Review of a minibinder series against a Bifidobacterium cupin domain

The target was a cupin type-2 domain-containing protein from Bifidobacterium. The site considered here spanned several of its β-strands and the loops beside them.

Target sequence: MNTDESQMQVLPDLTNMVSVQPEATVSRTVMHTEGGNVVLFSFDTGQQLSEHTAAMPVFVQVLSGRLLIKGGDDEQEVAPGELVYFPTRLPHAITALEPSVMMLTMITPARARNAIDA

Starting minibinder, 73 residues: SLEEMIKKKVARQIKVIKEYGYVIIKRKGFGAALYIPDLDVEYFITLEKELEEVIKELKKEGIKFEIIDDFLF

Co-folded model of the target and the binder:
């Protein structure tokens, strides 16, 4: 194997890699890369992730259902076809308005790679 | 009651965990999660009392577990 193996990865049935569970929030990391991770979340109605911050910038998409997403002082209902961005340290919270599947993409900042490895 | 709901949810979680005999408790910014490596799935816990009950039941059932930090999200 080469030291820097790069292969195209395909997830052919993404939305079905998690399922909504009764009264639960479940996550599954479905892709690990040097540039970041892709995580799926499923939420039953009314489930939530309370306000917190992330260690890295993240993008959020709803694959099915509908979420109420709070970021800083803004609040927005988010549905499939829409894209949300949270910079690092922005407080955010998520509440499921119906059974939902969310995709979260966590980005490894380029700045961390600019710290010269001795 | 809240206590009854917590015990019922925890019983379901322990039943799943017992099939694998091992679970990782990840501390998160919003609470905790029960990670089952064979499934690569996290079951989220947002209530302190729920986490306390899970740990109590894991010890009672003799199920091996570890606690790690996972503050990425």
């Amino acid at each position: 194997m080469n030291t820097d193996e790069s292969q195209m990865q395909v997830l052919p049935d993404l939305t079905n890699m998690v399922s909504v569970q009764p009264e639960a929030t479940v996550s599954r990391t479905v892709m690990h890369t040097e540039g970041g991770n892709v995580v799926l979340f499923s939420f039953d109605t009314g489930q939530q992730l309370s306000e917190h911050t992330a260690a890295m910038p993240v993008f959020v998409q709803v694959l099915s259902g509908r979420l109420l997403i709070k970021g800083g002082d803004d609040e927005q209902e988010v549905a499939p076809g829409e894209l949300v961005y949270f910079p690092t340290r922005l407080p955010h919270a998520i509440t499921a308005l119906e059974p939902s599947v969310m995709m979260l993409t966590m980005i490894t900042p380029a700045r961390a790679r600019n710290a010269i490895d001795a | 009651s809240l206590e009854e709901m917590i015990k019922k949810k925890v019983a379901r979680q322990i039943k799943v965990i017992k099939e694998y005999g091992y679970v990782i408790i990840k501390r998160k910014g919003f609470g905790a999660a029960l990670y089952i490596p064979d499934l690569d799935v996290e079951y989220f816990i947002t209530l302190e009392k729920e986490l306390e009950e899970v740990i109590k039941e894991l010890k009672k059932e003799g199920i091996k577990f570890e606690i790690i930090d996972d503050f990425l999200f």

All structures and outcomes below were predicted by computation, and none was tested by experiment. Each trial was made from, and compared with, the best design up to that point, called the working design.

1. Phe71Met changed a loop residue near the binder's C-terminus. Phe71 had no assignable contacts, because the starting design could not be placed reliably on the target. For Phe71Met, the model expected binding to stay about the same. The variant could not be placed either, leaving no contacts to interpret, and Phe71 was kept.

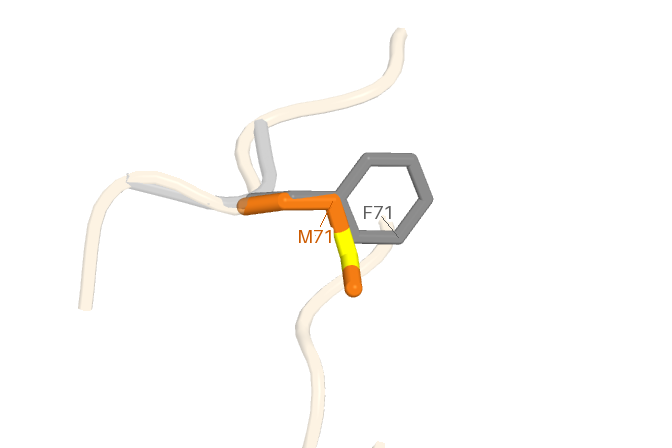
Close-up of Phe71Met, with the old side chain gray and the new one orange; target residues, blue in the close-ups, were too distant to draw here. Dashes in these pictures mark polar contacts in a single prediction; the description keeps to bonds found in a majority of the models.

2. Phe44Arg replaced an aromatic residue in the binder's third strand, also without assignable contacts. The predicted interaction with the target benefited greatly, and the variant became the working design. It took a defined position, with Arg44 pairing backbone to backbone with target Thr25, lying against Thr25 and Phe41, and hydrogen bonding to Ser27. This partly polar patch probably favored a side chain that could both pack and hydrogen bond.

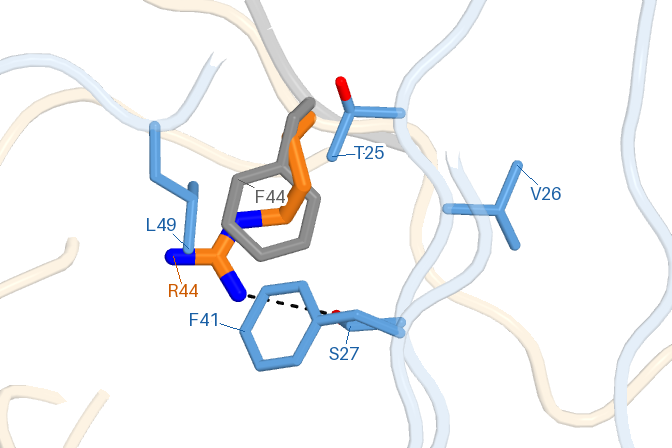
Phe44Arg, with target Thr25, Val26, Ser27, Phe41 and Leu49.

3. Glu42Leu, Arg44Ser and Phe73Val were made together. In the third strand, Glu42 had paired with the backbone of target Ser27 and formed a further hydrogen bond to it, while Arg44 had engaged target Thr25, Ser27 and Phe41. The terminal Phe73 had rested against target Phe41, His52, Ala54, Leu104 and Met106. Applied to this binder, the set was predicted to be highly detrimental to binding and was dropped. No reliable placement remained. Smaller side chains plausibly weakened the strand and the hydrophobic anchor at once, though no single mutation could be blamed.

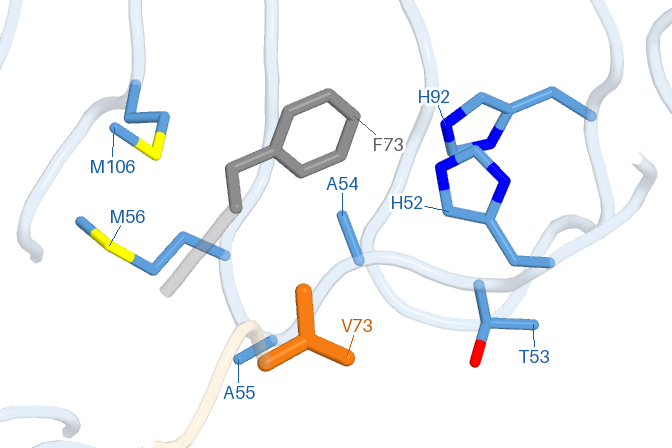
Phe73Val, with the variant overlaid on the earlier design's pose, near target His52 to Met56, His92 and Met106.

4. Arg12Asp reversed a charge in the binder's first helix, where Arg12 had formed a salt bridge with target Glu23. The computed binding outcome, against the working design, was a loss, so Arg12 stayed. Asp12 found no lasting partner, binder Tyr43 left target Gln21, and the contacts of the binder's tail shifted. The likely cause was an acid facing the acidic Glu23 where there had been an attraction.

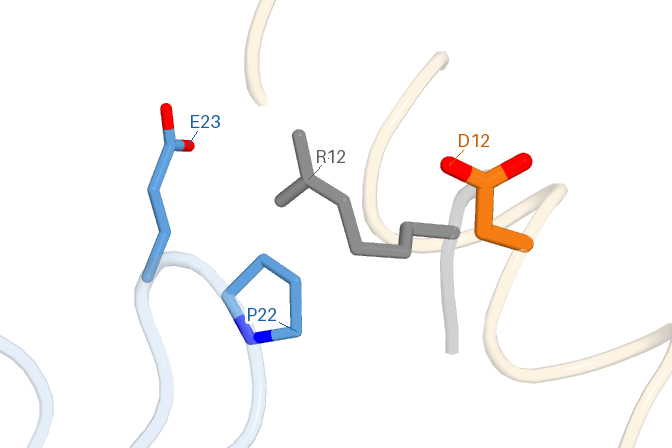
Arg12Asp, with target Pro22 and Glu23.

5. Lys8Arg altered a first-helix residue with no persistent target contact, and Val41Leu a third-strand residue lying against target Val26 and Arg28. Relative to the working design, predicted affinity was raised, and both were carried forward. Arg8 formed a salt bridge with target Glu23, while Leu41 kept valine's partners. The backbones of binder Leu39 and Asp40 gained hydrogen bonds to target Arg28, and binder Tyr43 bonded to target Gln21. Arginine's broad guanidinium group may have held the carboxylate more steadily than lysine could, but the mutations were not tested apart.

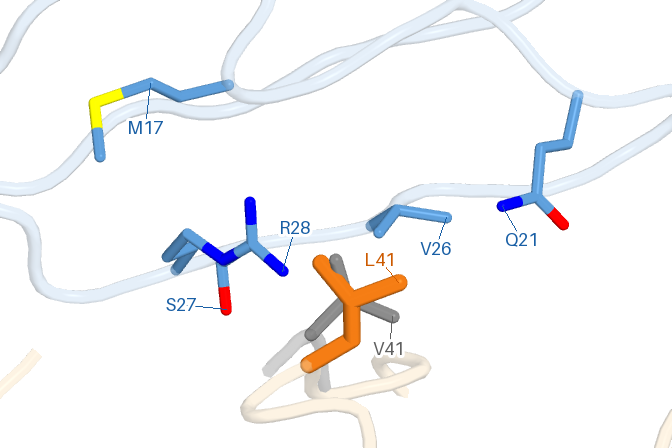
Val41Leu, with target Met17, Gln21, Val26, Ser27 and Arg28.

6. Glu42Gln removed the charge from the strand residue bonded to target Ser27 while preserving its shape. The model expected binding to fall sharply, and Glu42 was retained. Gln42 made the same bonds to Ser27, so its own contacts did not explain the result. Elsewhere, binder Leu39 and Asp40 lost their bonds to target Arg28, and binder Leu72 left target Met106. The negative charge may have helped seat the strand near the basic Arg28, although no salt bridge was modelled between them.

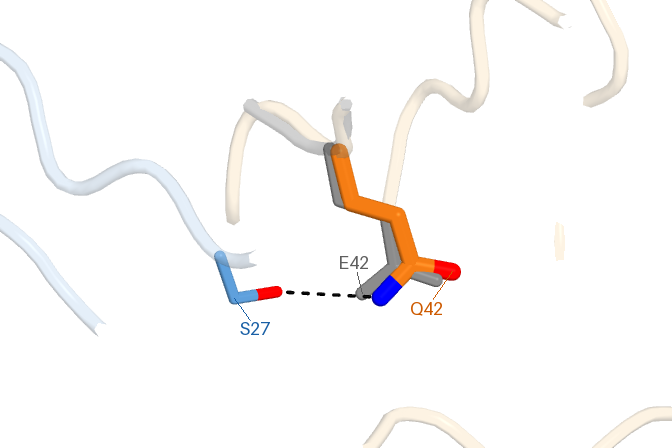
Glu42Gln, with target Ser27.

7. Leu72Val shortened a residue in the binder's C-terminal loop that had leaned on target Met106. The modelled interaction suffered, and Leu72 was kept. Val72 held no consistent contact with the target, probably because it was too short to reach the methionine.

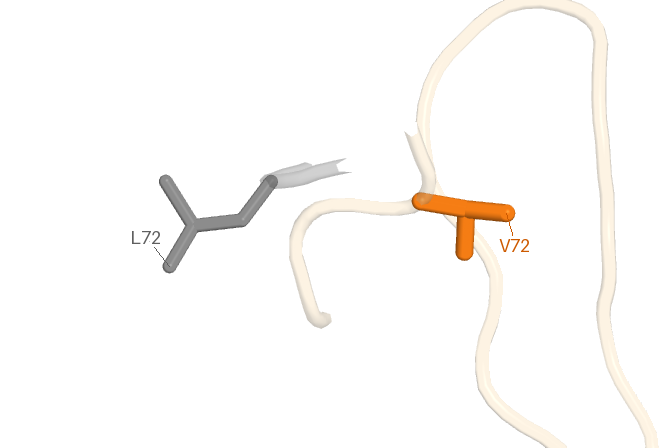
Leu72Val, with the old binder overlaid on the new pose and no target residue near enough to draw.

8. Arg8Tyr, Glu42Leu and Arg44Glu changed the helix and strand together. Arg8 had bridged to target Glu23, Glu42 had bonded to target Ser27, and Arg44 had covered target Thr25, Ser27, Phe41 and Leu49. The combination was predicted to be strongly detrimental to binding and was set aside. Backbone pairing survived, and Glu44 kept most of arginine's contacts. However, Tyr8 merely lay against Glu23, Leu42 lost the additional hydrogen bond to Ser27, and binder Phe73 withdrew from target Val58 and His92. This suggested that backbone pairing could not make up for lost polar contacts, though each mutation's share was unknown.

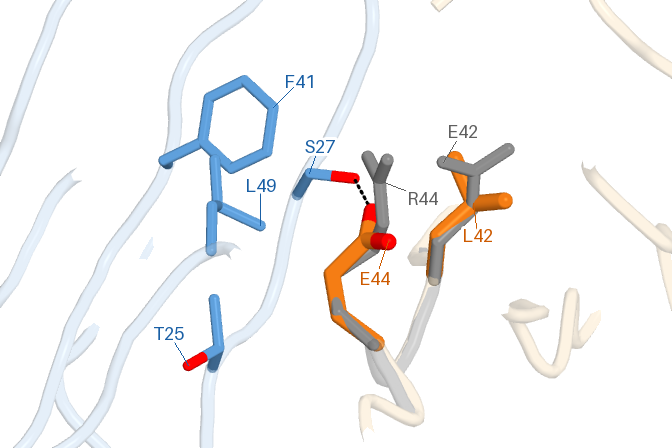
Arg44Glu and Glu42Leu, with target Thr25, Ser27, Phe41 and Leu49.

9. Lys9Leu, Asp40Asn and Arg44His also spanned the helix and strand. Lys9 had hydrogen bonded to target Gln47 and the Asp40 backbone to target Arg28, while Arg44 had occupied the patch around target Thr25. The predicted binding outcome was a gain, and all three entered the working design. Leu9 only grazed target Glu23, and Asn40 bonded to the backbone of target Thr29. His44 preserved the bonds to target Thr25 and Ser27, touching Val26 in place of Leu49. Binder Arg12 bonded to the backbone of target Pro22, binder Phe30 reached target Leu49, and binder Leu72 paired with the backbone of target Ala55. These additions apparently outweighed lost contacts with target Gln21, Gln47 and Ala54, but no one mutation could be credited.

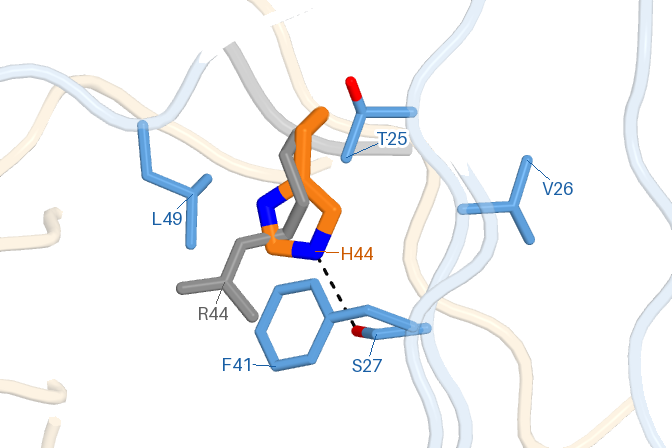
Arg44His, with target Thr25, Val26, Ser27, Phe41 and Leu49.

10. Glu42Gln was tried in the new working design, where Glu42 still bonded to target Ser27. Computed affinity was lowered, and glutamate stayed. Gln42 kept the backbone pairing but lost the additional hydrogen bond. Binder Phe30 and Leu72 parted from target Leu49 and Ala55, respectively, despite new contacts around target Gln21 and Glu23. A loss in both backgrounds pointed to a preference for the carboxylate.

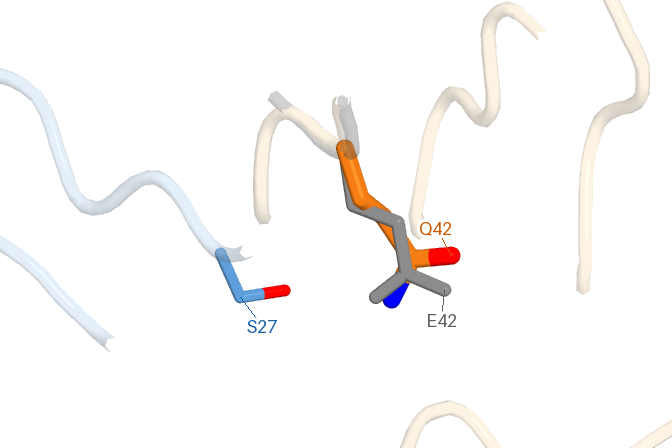
Glu42Gln, beside target Ser27.

11. Asn40Leu put a hydrophobic side chain of similar size at the strand position bonded to the backbone of target Thr29. The model expected binding to fall, so Asn40 remained. Leu40 only brushed target Ser27 and Arg28, and binder Leu39 lost its bond to Arg28, although binder Phe30 reached target Phe41. Leucine's inability to form side-chain hydrogen bonds probably loosened this end of the strand.

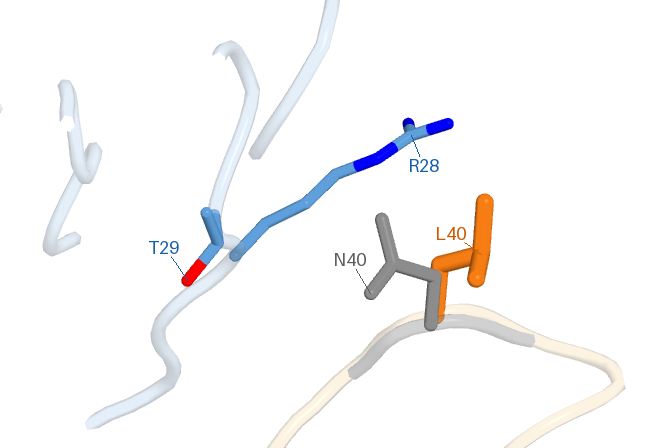
Asn40Leu, with target Arg28 and Thr29.

12. Leu9Asn, Glu42Trp and Phe71Ile involved the helix, strand and tail. Leu9 and Phe71 had made glancing contact with target Glu23 and Ala55, respectively, and Glu42 had bonded to target Ser27. The predicted interaction suffered badly, and none was kept. Asn9 bonded to the Glu23 backbone, Ile71 had no stable partner, and Trp42 stayed paired with Ser27 but traded the additional hydrogen bond for packing. Binder Arg12 switched from target Pro22 to Glu23, and binder Phe30 left target Leu49 and His52. Losing Glu42 was a plausible contributor, given the glutamine trials, but was not isolated here.

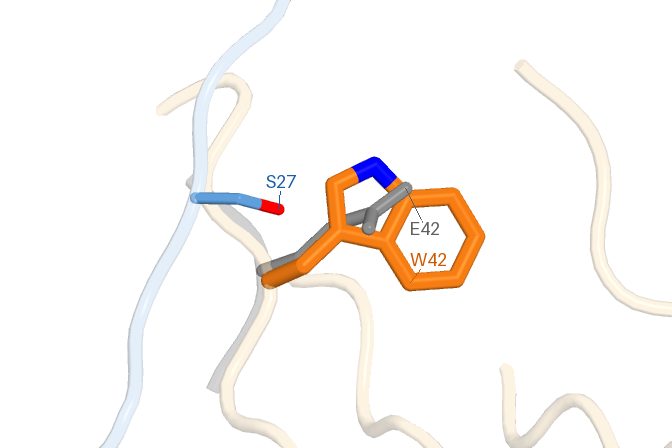
Glu42Trp, with target Ser27.

13. Phe30Asn, Phe71Ile and Leu72Ile all fell in binder loops. Phe30 had lain across target Leu49, Ser50 and His52, Phe71 had skimmed target Ala55, and Leu72 had paired with that residue's backbone. The set was predicted to be detrimental to binding and was not adopted. Ile71 and Ile72 preserved the Ala55 contacts, and Ile72 also touched target His52, but Asn30 made no sustained contact. Removal of the aromatic surface at position 30 seemed the likeliest explanation.

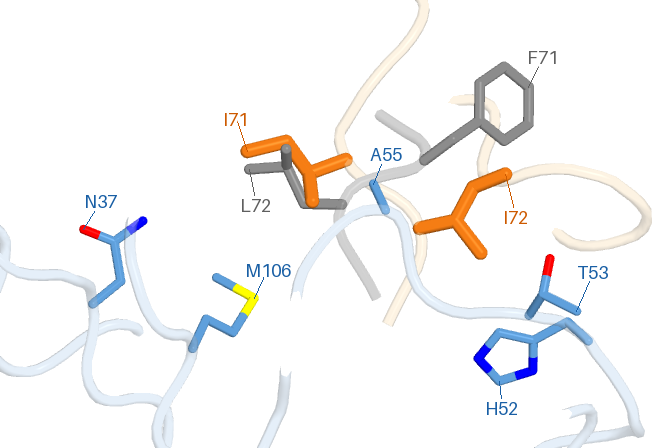
Leu72Ile and Phe71Ile, with target Asn37, His52, Thr53, Ala55 and Met106.

14. Phe30Asn and Leu72Ile were made with Phe71 intact, again replacing the ring on target Leu49, Ser50 and His52 and the residue paired with target Ala55. The modelled binding outcome was a loss, leaving the working design unchanged. Asn30 only grazed target Glu51, whereas Ile72 kept its pairing and reached target Met106. Phe71Ile was therefore not needed for a loss. The contacts again implicated Phe30Asn, although a cost from Leu72Ile could not be excluded.

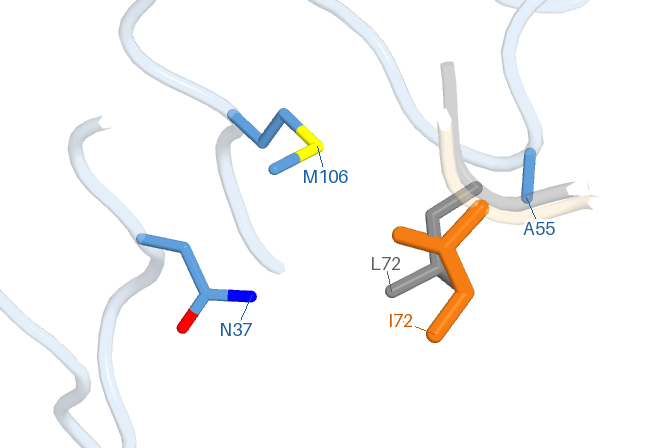
Leu72Ile, with target Asn37, Ala55 and Met106.

15. Arg8His, Leu39Gln and Leu41Asp were combined. Arg8 had bridged to target Glu23, the loop residue Leu39 had bonded through its backbone to target Arg28, and Leu41 had rested on target Val26 and Arg28. Relative to the working design, predicted affinity was greatly lowered, and the set was discarded. The variant could not be placed with confidence. A shorter, mostly neutral histidine probably could not sustain the salt bridge, and aspartate would have poorly matched the nonpolar Val26, but these effects were not separable.

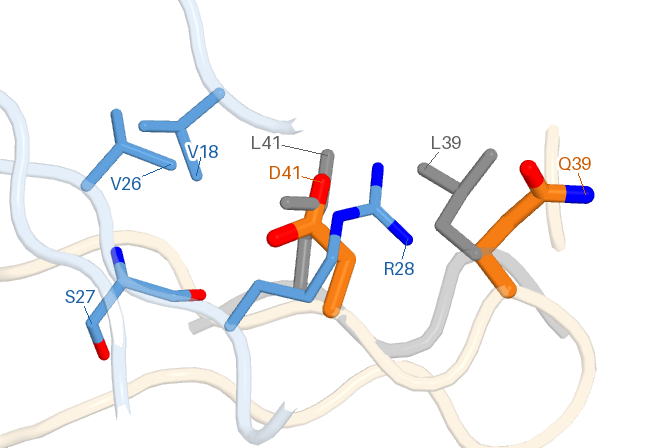
Leu41Asp and Leu39Gln, with the variant overlaid on the earlier design's pose, near target Val18, Val26, Ser27 and Arg28.

16. Phe30Tyr added a hydroxyl to the loop ring lying across target Leu49, Ser50 and His52. The model expected binding to rise, and the variant became the working design. Tyr30 kept the same partners, while binder Phe71 gained backbone pairing with target Ala55 and binder Phe73 reached target Met102. The hydroxyl made no evident bond to the target, so the benefit may have come indirectly, through better seating of the tail.

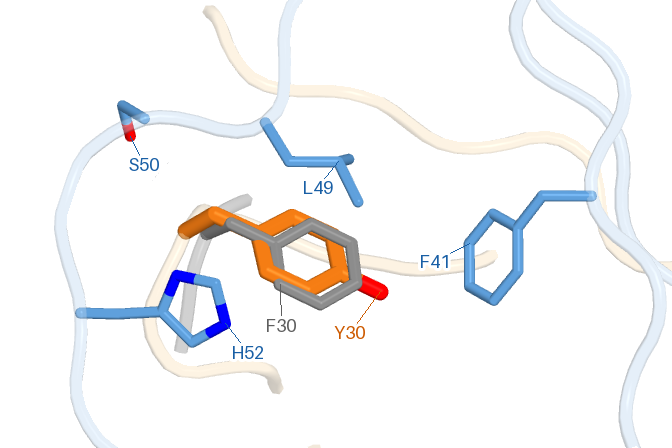
Phe30Tyr, with target Phe41, Leu49, Ser50 and His52.

17. Met5Phe and Arg8Lys changed the helix face beside target Glu23, which Met5 had lightly touched and Arg8 had held in a salt bridge. The computed interaction suffered severely, and neither was kept. Phe5 settled against Glu23, but Lys8 had no lasting contact, and small additions at target Val26 and His92 did not compensate. The missing salt bridge was a likely cause, consistent with trial 5, though the bulkier Phe5 may have contributed.

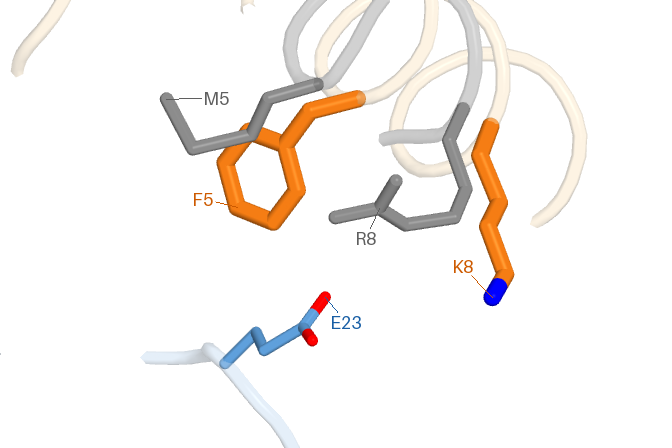
Met5Phe and Arg8Lys, with target Glu23.

The best design overall came from trial 16. It carried Lys8Arg, Lys9Leu, Phe30Tyr, Asp40Asn, Val41Leu and Phe44His, had a confidently modelled interface, and was predicted to bind far better than the start.

Final sequence: SLEEMIKRLVARQIKVIKEYGYVIIKRKGYGAALYIPDLNLEYHITLEKELEEVIKELKKEGIKFEIIDDFLF

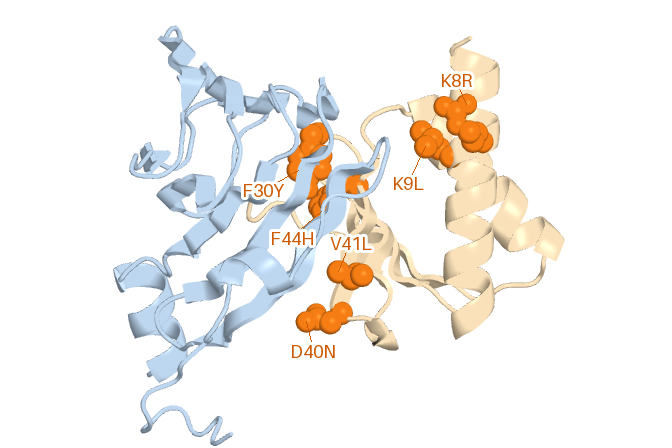
The whole final complex, with the target pale blue, the binder pale orange and the side chains that differ from the start as orange spheres.

The predictions favored a binder strand paired along target Thr25 to Thr29, with polar side chains at alternating positions: asparagine at 40, glutamate at 42, and histidine or arginine at 44. Between them, binder Leu41 and Tyr43 supplied packing against target Arg28 and Val26. On the helix, arginines at 8 and 12 suited the target loop containing Pro22 and Glu23. An aromatic ring at binder position 30, preferably tyrosine, covered target Leu49, Ser50 and His52. In the tail, the backbones of Phe71 and Leu72 paired with target Ala55, and Phe73, never varied alone, filled a largely hydrophobic pocket that included target Phe41, Val58, Phe86, Ile94, Met102 and Leu104.

Single mutations argued against an acid at binder position 12, leucine at 40, loss of the charge at 42, phenylalanine at 44 and a shorter side chain at 72. With less certainty, because the mutations came in groups, the predictions also disfavored replacing Arg8, putting an acid at 41, or removing the rings at 30 and 73.